Engineer: What is the starting design, and how does it sit on its target? These are the sequences.

Target, an HK97 gp10 family phage protein from Streptomyces: MSAAATRRARRRAAATVLRTRRAENRAHRDAATRVKVSDFLAGLGMEEQDINRFGSWAGKYIVSEYRAANYGHEPRKTRKRTKPVKGYPEGRWIKVNIYRATDPALIAGARKYKRTAEYVPAA

Starting antibody Fv: VH: QVQLVQSGAEVKKPGASVKVSCKASGYTFTNHQIHWVRQAPGQGLEWMGLINILFNFAKYNEKFRGKATMTSDTSASTAYMELSSLRSDDTAVYYCARQAKVKKPLDYWGQGTTVTVSS VL: DIVMTQSPSTLSASVGDRVTITCKASQDIYNYLAWYQQKPGKAPKLLISDVSKLQSGVPSRFSGSGSGTEFTLTISSLQPDDFATYFCQQLSGSSLTFGQGTKLEIK

Predicted starting complex, target first:
């Protein structure tokens, strides 16, 4: 193998190492995936019917914990389309809170609501 | 086909610790909680706790708080349970099991890991 | 914790018999109850979910009934393969407790 071929092989290997490290760093940033309260409750294993019944109140407890931990600031919001409702057969766009999946407010809020407390660790 | 494969049998002395693994396959690992259940020789089944893989938290039977530590490695589709400060009465078979959904049963079980603690 | 009490602790019966195992909860668990079968040296196997829903591959001679605090597992015509220990489990509370087990011995 020529000296030039050896240098090219070493550069390709170094480039591969760098690409791999960058992909790992992107994966760490993406691990802070954001979730709606409904996504969180589904991930706790709640059935869809119970999420529909109790999700709004769970959200109130969660946002209260978020505000307490964040100097009264509001969480980020995203838009979602509702299911069909009167006057809006294709559903309606609404804003909902979205949290990092690791946000302590998720578990802390769920702990304070009777209907969700049993799905999370005790304080 | 869903499968949970546990690590092999362990023999330990009192005061040591042990970490049992539970490798999952055949389903999306983050979509289900993994529970740990122990069975001492000649005894019934005792629920120890669970790990929620997606949100990375554990929930313990109070009896085992401080004794058991439940963790997971999502990249390896593997759940772990570590028992610390082993005593002879920790001798048991330890099972991992997948929960279908909350308030639904444990639908798939690992083969069990025998932990023997003797001086 | 919700206490699950099974009766009897041991049951001896002959092939062809109808057997019934009872599980009582210390409080209302609604329909959040499962039954498991465990043979010596093996992991438990889920038989019944939601009180009465038979798992795929479980023989139709197995059935479950009950609600609230009292539940039964029935084997309508006992077979040699049914020699095992049976456990109920409640799934309503924050800890998911099992009954102490019923050992079914075939005469």
């Amino acid at each position: 193998m020529s000296a030039a071929a050896t240098r090219r092989a070493r550069r390709r290997a170094a480039a591969t190492v760098l690409r791999t490290r960058r992909a790992e760093n992107r994966a760490h940033r993406d691990a802070a995936t954001r979730v709606k309260v409904s996504d969180f409750l589904a991930g706790l294993g709640m059935e869809e019917q119970d999420i529909n019944r109790f999700g709004s109140w769970a959200g109130k407890y969660i946002v209260s914990e978020y505000r307490a931990a964040n100097y009264g600031h509001e969480p980020r919001k995203t838009r979602k389309r509702t299911k069909p409702v009167k006057g809006y057969p294709e559903g309606r766009w609404i804003k909902v809170n979205i949290y990092r999946a690791t946000d302590p407010a998720l578990i802390a809020g769920a702990r304070k609501y009777k209907r969700t407390a049993e799905y999370v660790p005790a304080a | 086909q869903v499968q949970l494969v546990q690590s092999g049998a362990e023999v330990k002395k009192p005061g040591a610790s042990v970490k049992v693994s539970c490798k999952a396959s055949g389903y999306t690992f983050t979509n289900h909680q993994i529970h740990w259940v122990r069975q001492a020789p000649g005894q019934g089944l005792e629920w120890m706790g669970l790990i929620n893989i997606l949100f990375n938290f554990a929930k313990y039977n109070e009896k085992f708080r401080g004794k058991a530590t439940m963790t997971s490695d999502t990249s390896a589709s593997t759940a772990y349970m570590e028992l610390s400060s082993l005593r002879s009465d920790d001798t048991a078979v330890y099972y991992c099991a997948r929960q279908a959904k909350v308030k639904k049963p444990l639908d798939y079980w690992g083969q069990g890991t025998t932990v023997t603690v003797s001086s | 914790d919700i206490v699950m009490t099974q009766s009897p602790s041991t049951l001896s019966a002959s092939v062809g018999d109808r057997v019934t195992i009872t599980c009582k909860a210390s409080q209302d668990i609604y329909n959040y109850l499962a039954w498991y079968q465990q043979k010596p040296g093996k992991a438990p196997k889920l038989l019944i979910s939601d009180v009465s829903k038979l798992q795929s591959g479980v023989p139709s001679r197995f059935s479950g009934s009950g609600s609230g605090t009292e539940f039964t597992l029935t084997i309508s015509s006992l077979q040699p393969d049914d020699f095992a220990t049976y456990f109920c489990q409640q799934l309503s509370g924050s800890s998911l407790t099992f009954g102490q087990g019923t050992k079914l011995e075939i005469k």

Analyst: Every structure and binding effect here is computed, not measured. Numbering runs sequentially along each chain.

In CDR-H2, VH Asn52 hydrogen-bonds to the backbone of target Gly43, and VH Phe55 rests against target Phe40 and Gly43, both in a helix. VH Phe57 lies on target Leu44, Ile107, Val120 and Pro121, while VH Lys59 hydrogen-bonds to the backbone of target Glu118. In CDR-H3, VH Val102 meets target Gly45 and Tyr119, and VH Lys103 forms a salt bridge with target Glu118. This design is the reference, meaning the best so far, against which a step is judged.

Engineer: What does swapping VH Phe55 to Val do?

Analyst: It gives a predicted loss, so the reference stays. Valine is probably too short to cover target Phe40 and Gly43 as the ring does, though its own placement is uncertain.

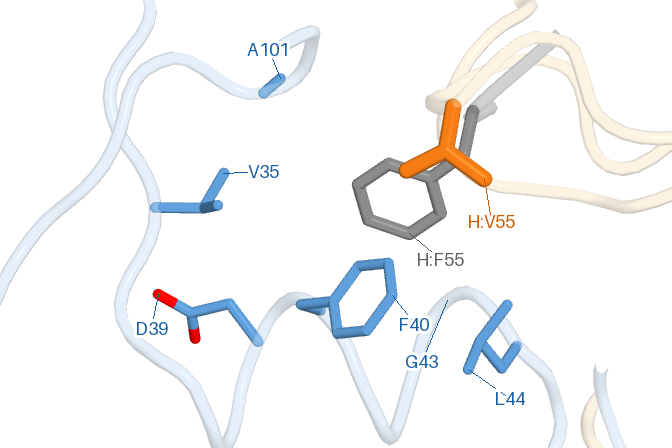
VH Phe55 to Val, with the old side chain gray, the new one orange and target residues, including Phe40 and Gly43, blue. These views use one predicted model apiece and draw its polar contacts as dashes; the text goes by what most predictions agree on, which may be fewer bonds.

Engineer: And VH His32 to Tyr, in CDR-H1?

Analyst: A large predicted gain, and Tyr32 enters the reference. Neither side chain keeps a stable contact with the target, but elsewhere VH Lys101 now meets target Glu47, and VH Val102 reaches target Met46. The effect may be indirect, through the positioning of CDR-H3.

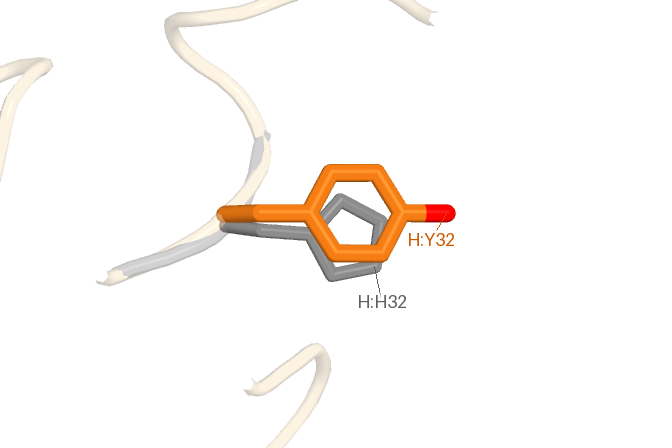
VH His32 to Tyr, with no target residue near enough to draw.

Engineer: What about VH Asn52 to Leu?

Analyst: That brings a large predicted loss. Leucine is similar in size but has no amide to hydrogen-bond with the backbone of target Gly43. That is a likely cause, although the variant has no dependable modelled arrangement.

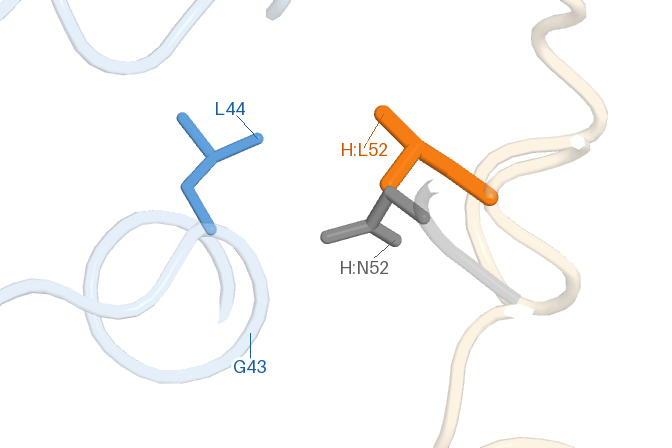
VH Asn52 to Leu, beside target Gly43 and Leu44.

Engineer: How does VH Phe57 to Met fare?

Analyst: The predicted loss is large. The ring covers the hydrophobic patch of target Leu44, Ile107, Val120 and Pro121, whereas methionine cannot be placed reliably. A flexible hydrophobic chain seems a poor substitute for that rigid shape.

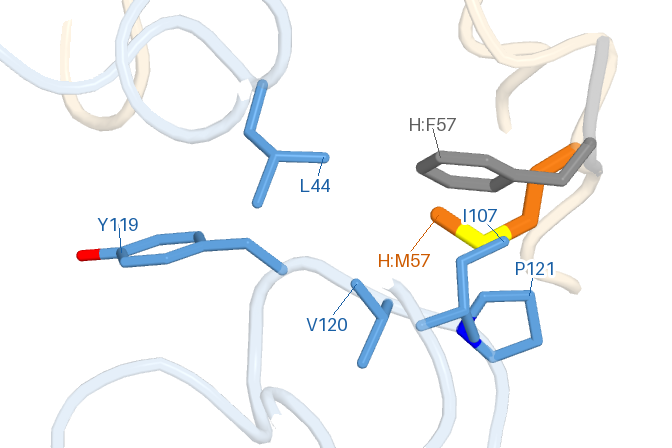
VH Phe57 to Met, overlaid on the reference pose, among target Leu44, Ile107, Val120 and Pro121.

Engineer: What happens with VH Phe55 to Leu?

Analyst: A large predicted loss follows. Leucine's contacts are unresolved, but its branched end may fit less well than a flat ring against target Phe40 and Gly43, where glycine leaves the helix backbone exposed.

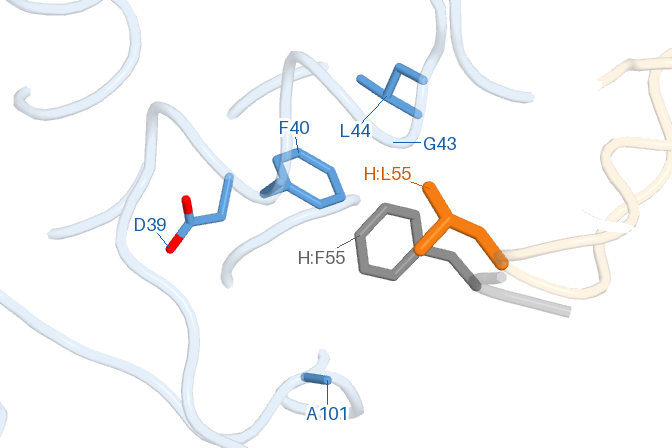
VH Phe55 to Leu, near target Asp39, Phe40, Gly43 and Leu44.

Engineer: And VH Val102 to Lys, in CDR-H3?

Analyst: This step is a large predicted loss. In the reference, valine nestles against target Gly45, Met46 and Tyr119, and its backbone hydrogen-bonds to that of Gly45. Lysine's position is unclear; a long, charged chain plausibly disrupts so close an approach.

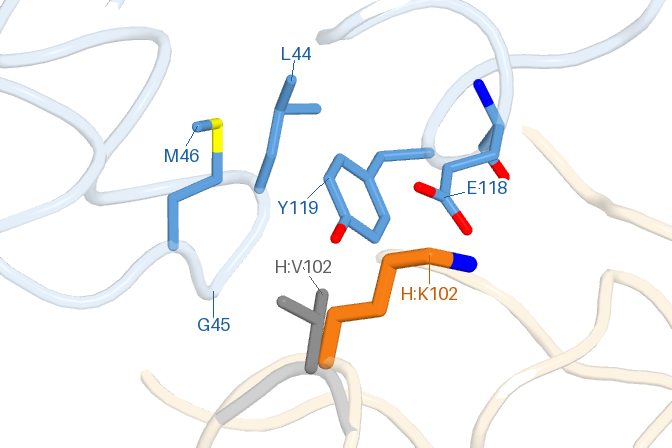
VH Val102 to Lys, overlaid on the reference pose, with target Gly45, Met46 and Tyr119.

Engineer: What comes of VH Asn52 to Pro?

Analyst: It produces a large predicted loss, with no trustworthy bound geometry. Proline cannot donate the hydrogen bond that asparagine gives target Gly43, and its ring may also distort CDR-H2.

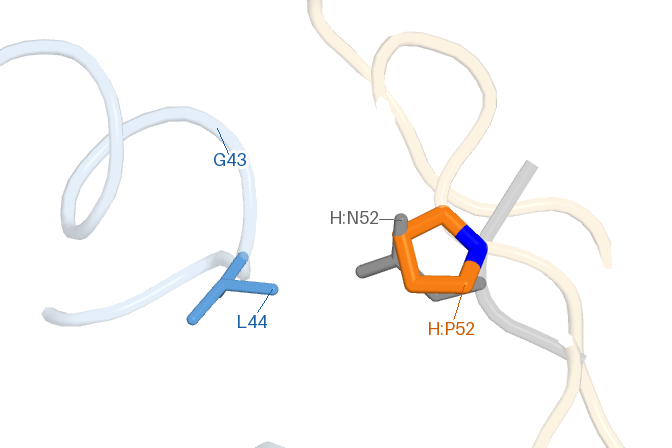
VH Asn52 to Pro, next to target Gly43 and Leu44.

Engineer: How about VH Phe57 to Gly?

Analyst: The swap registers as a large predicted loss. Glycine removes the whole side chain, presumably uncovering the patch around target Leu44 and Ile107 and loosening the loop. The model is too uncertain to confirm either.

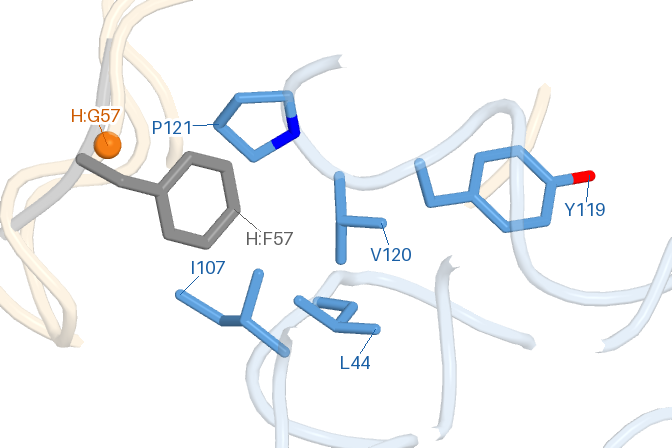
VH Phe57 to Gly, laid onto the reference pose, facing target Leu44, Ile107, Val120 and Pro121.

Engineer: What does VH Lys103 to Ile do?

Analyst: It causes a large predicted loss. Lysine pairs with the negative charge of target Glu118, which isoleucine cannot do. No new contacts can be assigned, but the missing salt bridge is a natural explanation.

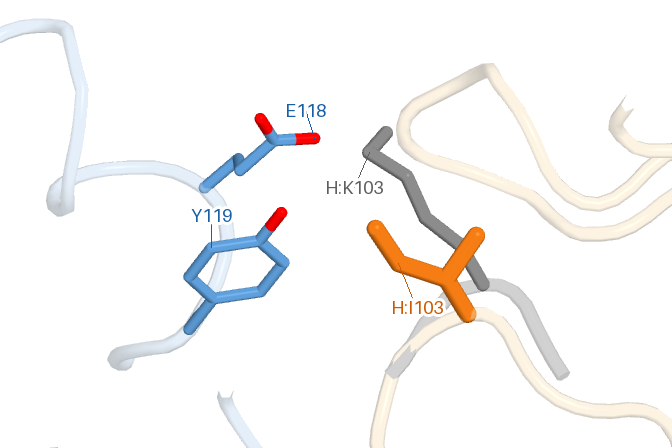
VH Lys103 to Ile, overlaid on the reference pose, by target Glu118 and Tyr119.

Engineer: And VH Gln33 to Phe, in CDR-H1?

Analyst: A large predicted loss. Glutamine only grazes target Leu44, and phenylalanine has no well-defined placement, so the contacts explain little. There may be too little room for a ring.

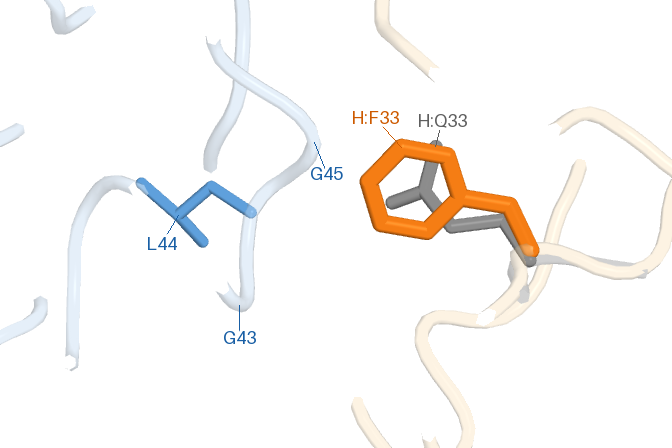
VH Gln33 to Phe, laid onto the reference pose, near target Gly43, Leu44 and Gly45.

Engineer: Where does VH Phe57 to Ser lead?

Analyst: To a large predicted loss. Serine's contacts cannot be read with confidence, but a small polar group is unlikely to replace a ring against the nonpolar side chains of target Leu44, Ile107, Val120 and Pro121.

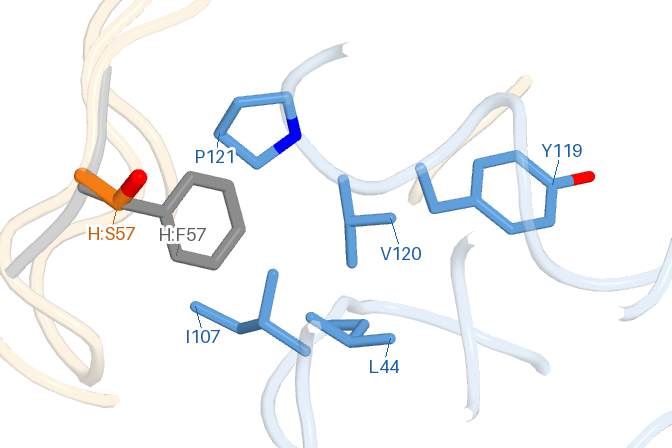
VH Phe57 to Ser, overlaid on the reference pose, opposite target Leu44, Ile107, Val120 and Pro121.

Engineer: What about VH Phe55 to Ile?

Analyst: Here the predicted loss is large, and the ring's contact with target Phe40 and Gly43 gives way to an uncertain arrangement. Valine, leucine and isoleucine all fall short, suggesting that this surface prefers a broad aromatic face.

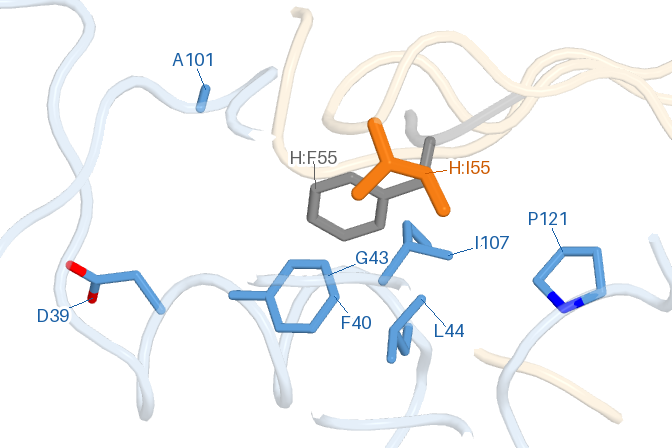
VH Phe55 to Ile, with target residues including Phe40, Gly43 and Leu44.

Engineer: How does VH Phe57 to Tyr compare?

Analyst: It shows a large predicted loss and cannot be positioned reliably. Tyrosine adds only a hydroxyl, which might crowd the patch around target Leu44 and Ile107 or be buried without a partner. Taken with methionine, glycine and serine, this implies that both shape and nonpolar character matter.

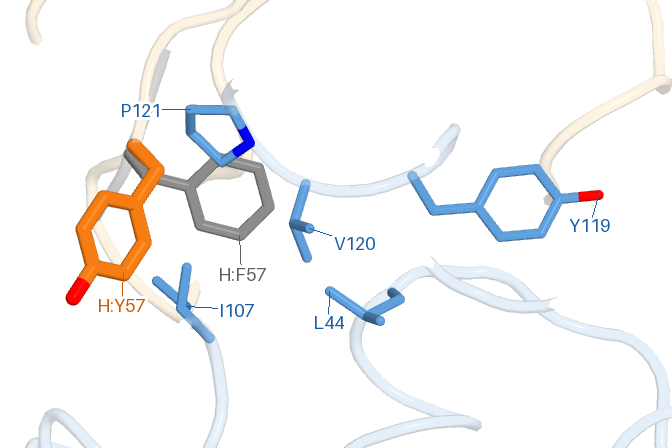
VH Phe57 to Tyr, laid onto the reference pose, among target Leu44, Ile107, Val120 and Pro121.

Engineer: And VH Lys104 to Arg, in CDR-H3?

Analyst: That is a predicted gain, so Arg104 joins Tyr32 in the reference VH. Both lysine and arginine form a salt bridge with target Glu47, in a loop. Arginine's broad guanidinium group may meet the carboxylate with better geometry.

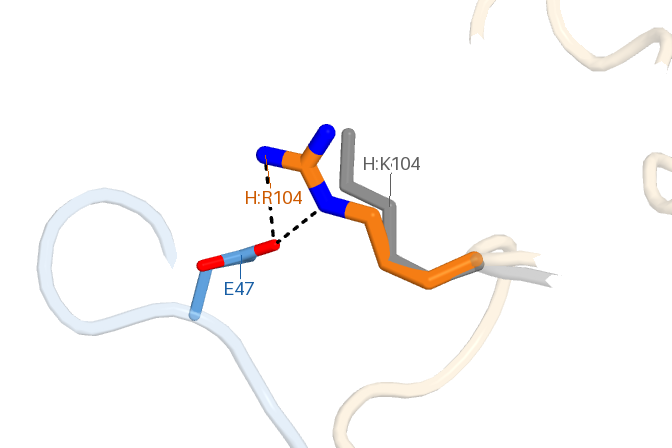
VH Lys104 to Arg, beside target Glu47.

Engineer: What happens with VH Leu54 to Lys, in CDR-H2?

Analyst: A predicted gain results, and the reference takes up this swap too. Either residue merely brushes target Gly43, so the contacts do not account for it. Lysine may simply suit a position at the interface's edge better.

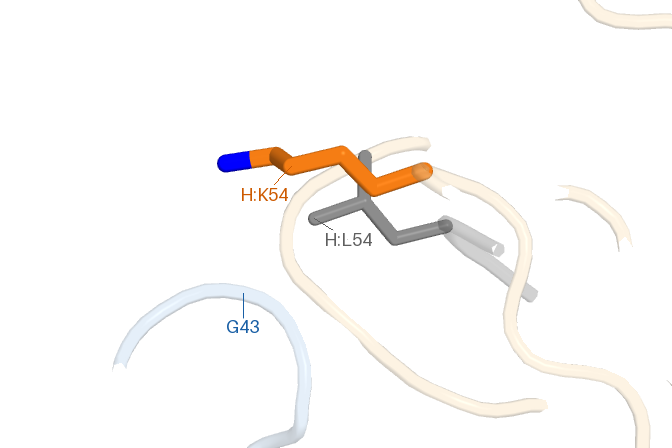
VH Leu54 to Lys, near target Gly43.

Engineer: What does VH Gln33 to Tyr do?

Analyst: It yields a large predicted loss, leaving the reference unchanged. Glutamine's light touch on target Leu44 is replaced by nothing that can be modelled confidently. As with phenylalanine, aromatic bulk may not fit here.

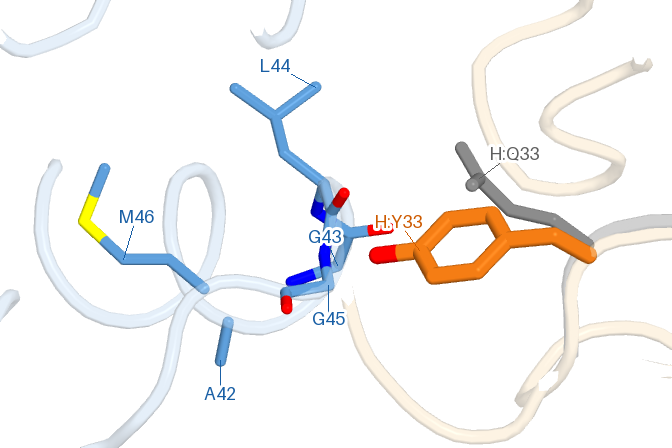
VH Gln33 to Tyr, overlaid on the reference pose, with target residues including Gly43, Leu44 and Gly45.

Engineer: Which design is best overall?

Analyst: The one combining VH His32 to Tyr, Lys104 to Arg and Leu54 to Lys, with VL unchanged. It shows a large predicted gain over the start, and its interface is modelled with confidence.

Its sequence is: VH: QVQLVQSGAEVKKPGASVKVSCKASGYTFTNYQIHWVRQAPGQGLEWMGLINIKFNFAKYNEKFRGKATMTSDTSASTAYMELSSLRSDDTAVYYCARQAKVKRPLDYWGQGTTVTVSS VL: DIVMTQSPSTLSASVGDRVTITCKASQDIYNYLAWYQQKPGKAPKLLISDVSKLQSGVPSRFSGSGSGTEFTLTISSLQPDDFATYFCQQLSGSSLTFGQGTKLEIK

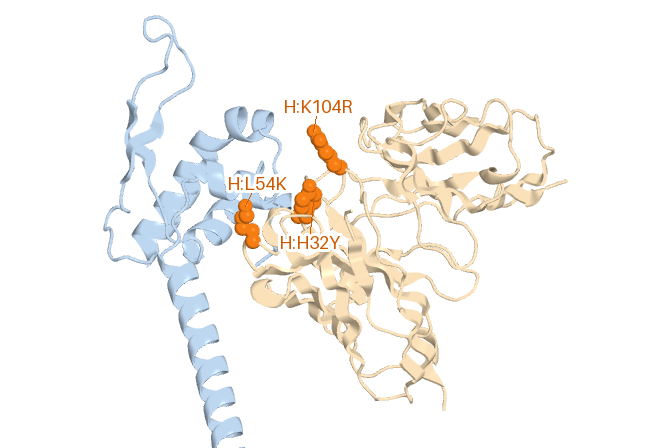
The whole final complex, with the target pale blue, the binder pale orange and side chains that differ from the start as orange spheres.

Engineer: So what does this target want from a binder?

Analyst: The predictions favor an interface carried by CDR-H2 and CDR-H3. They prefer phenylalanine at VH 55, against target Phe40 and Gly43, and at VH 57, on the hydrophobic patch. Hydrogen bonds reach the target backbone from VH Asn52 to Gly43, from compact VH Val102 to Gly45, and from VH Lys59 to Glu118, though no swap tests Lys59. VH Lys101, also untested, lies against target Gly45 and Glu47.

They also favor positive charge opposite the target's glutamates, with VH Lys103 at Glu118 and VH Arg104 at Glu47, plus VH Tyr32 and Lys54 despite little or no direct contact. They argue against aliphatic replacements at VH 55, smaller, flexible or hydroxyl-bearing residues at VH 57, losing the amide at VH 52 or the charge at VH 103, lysine at VH 102, and aromatic rings at VH 33.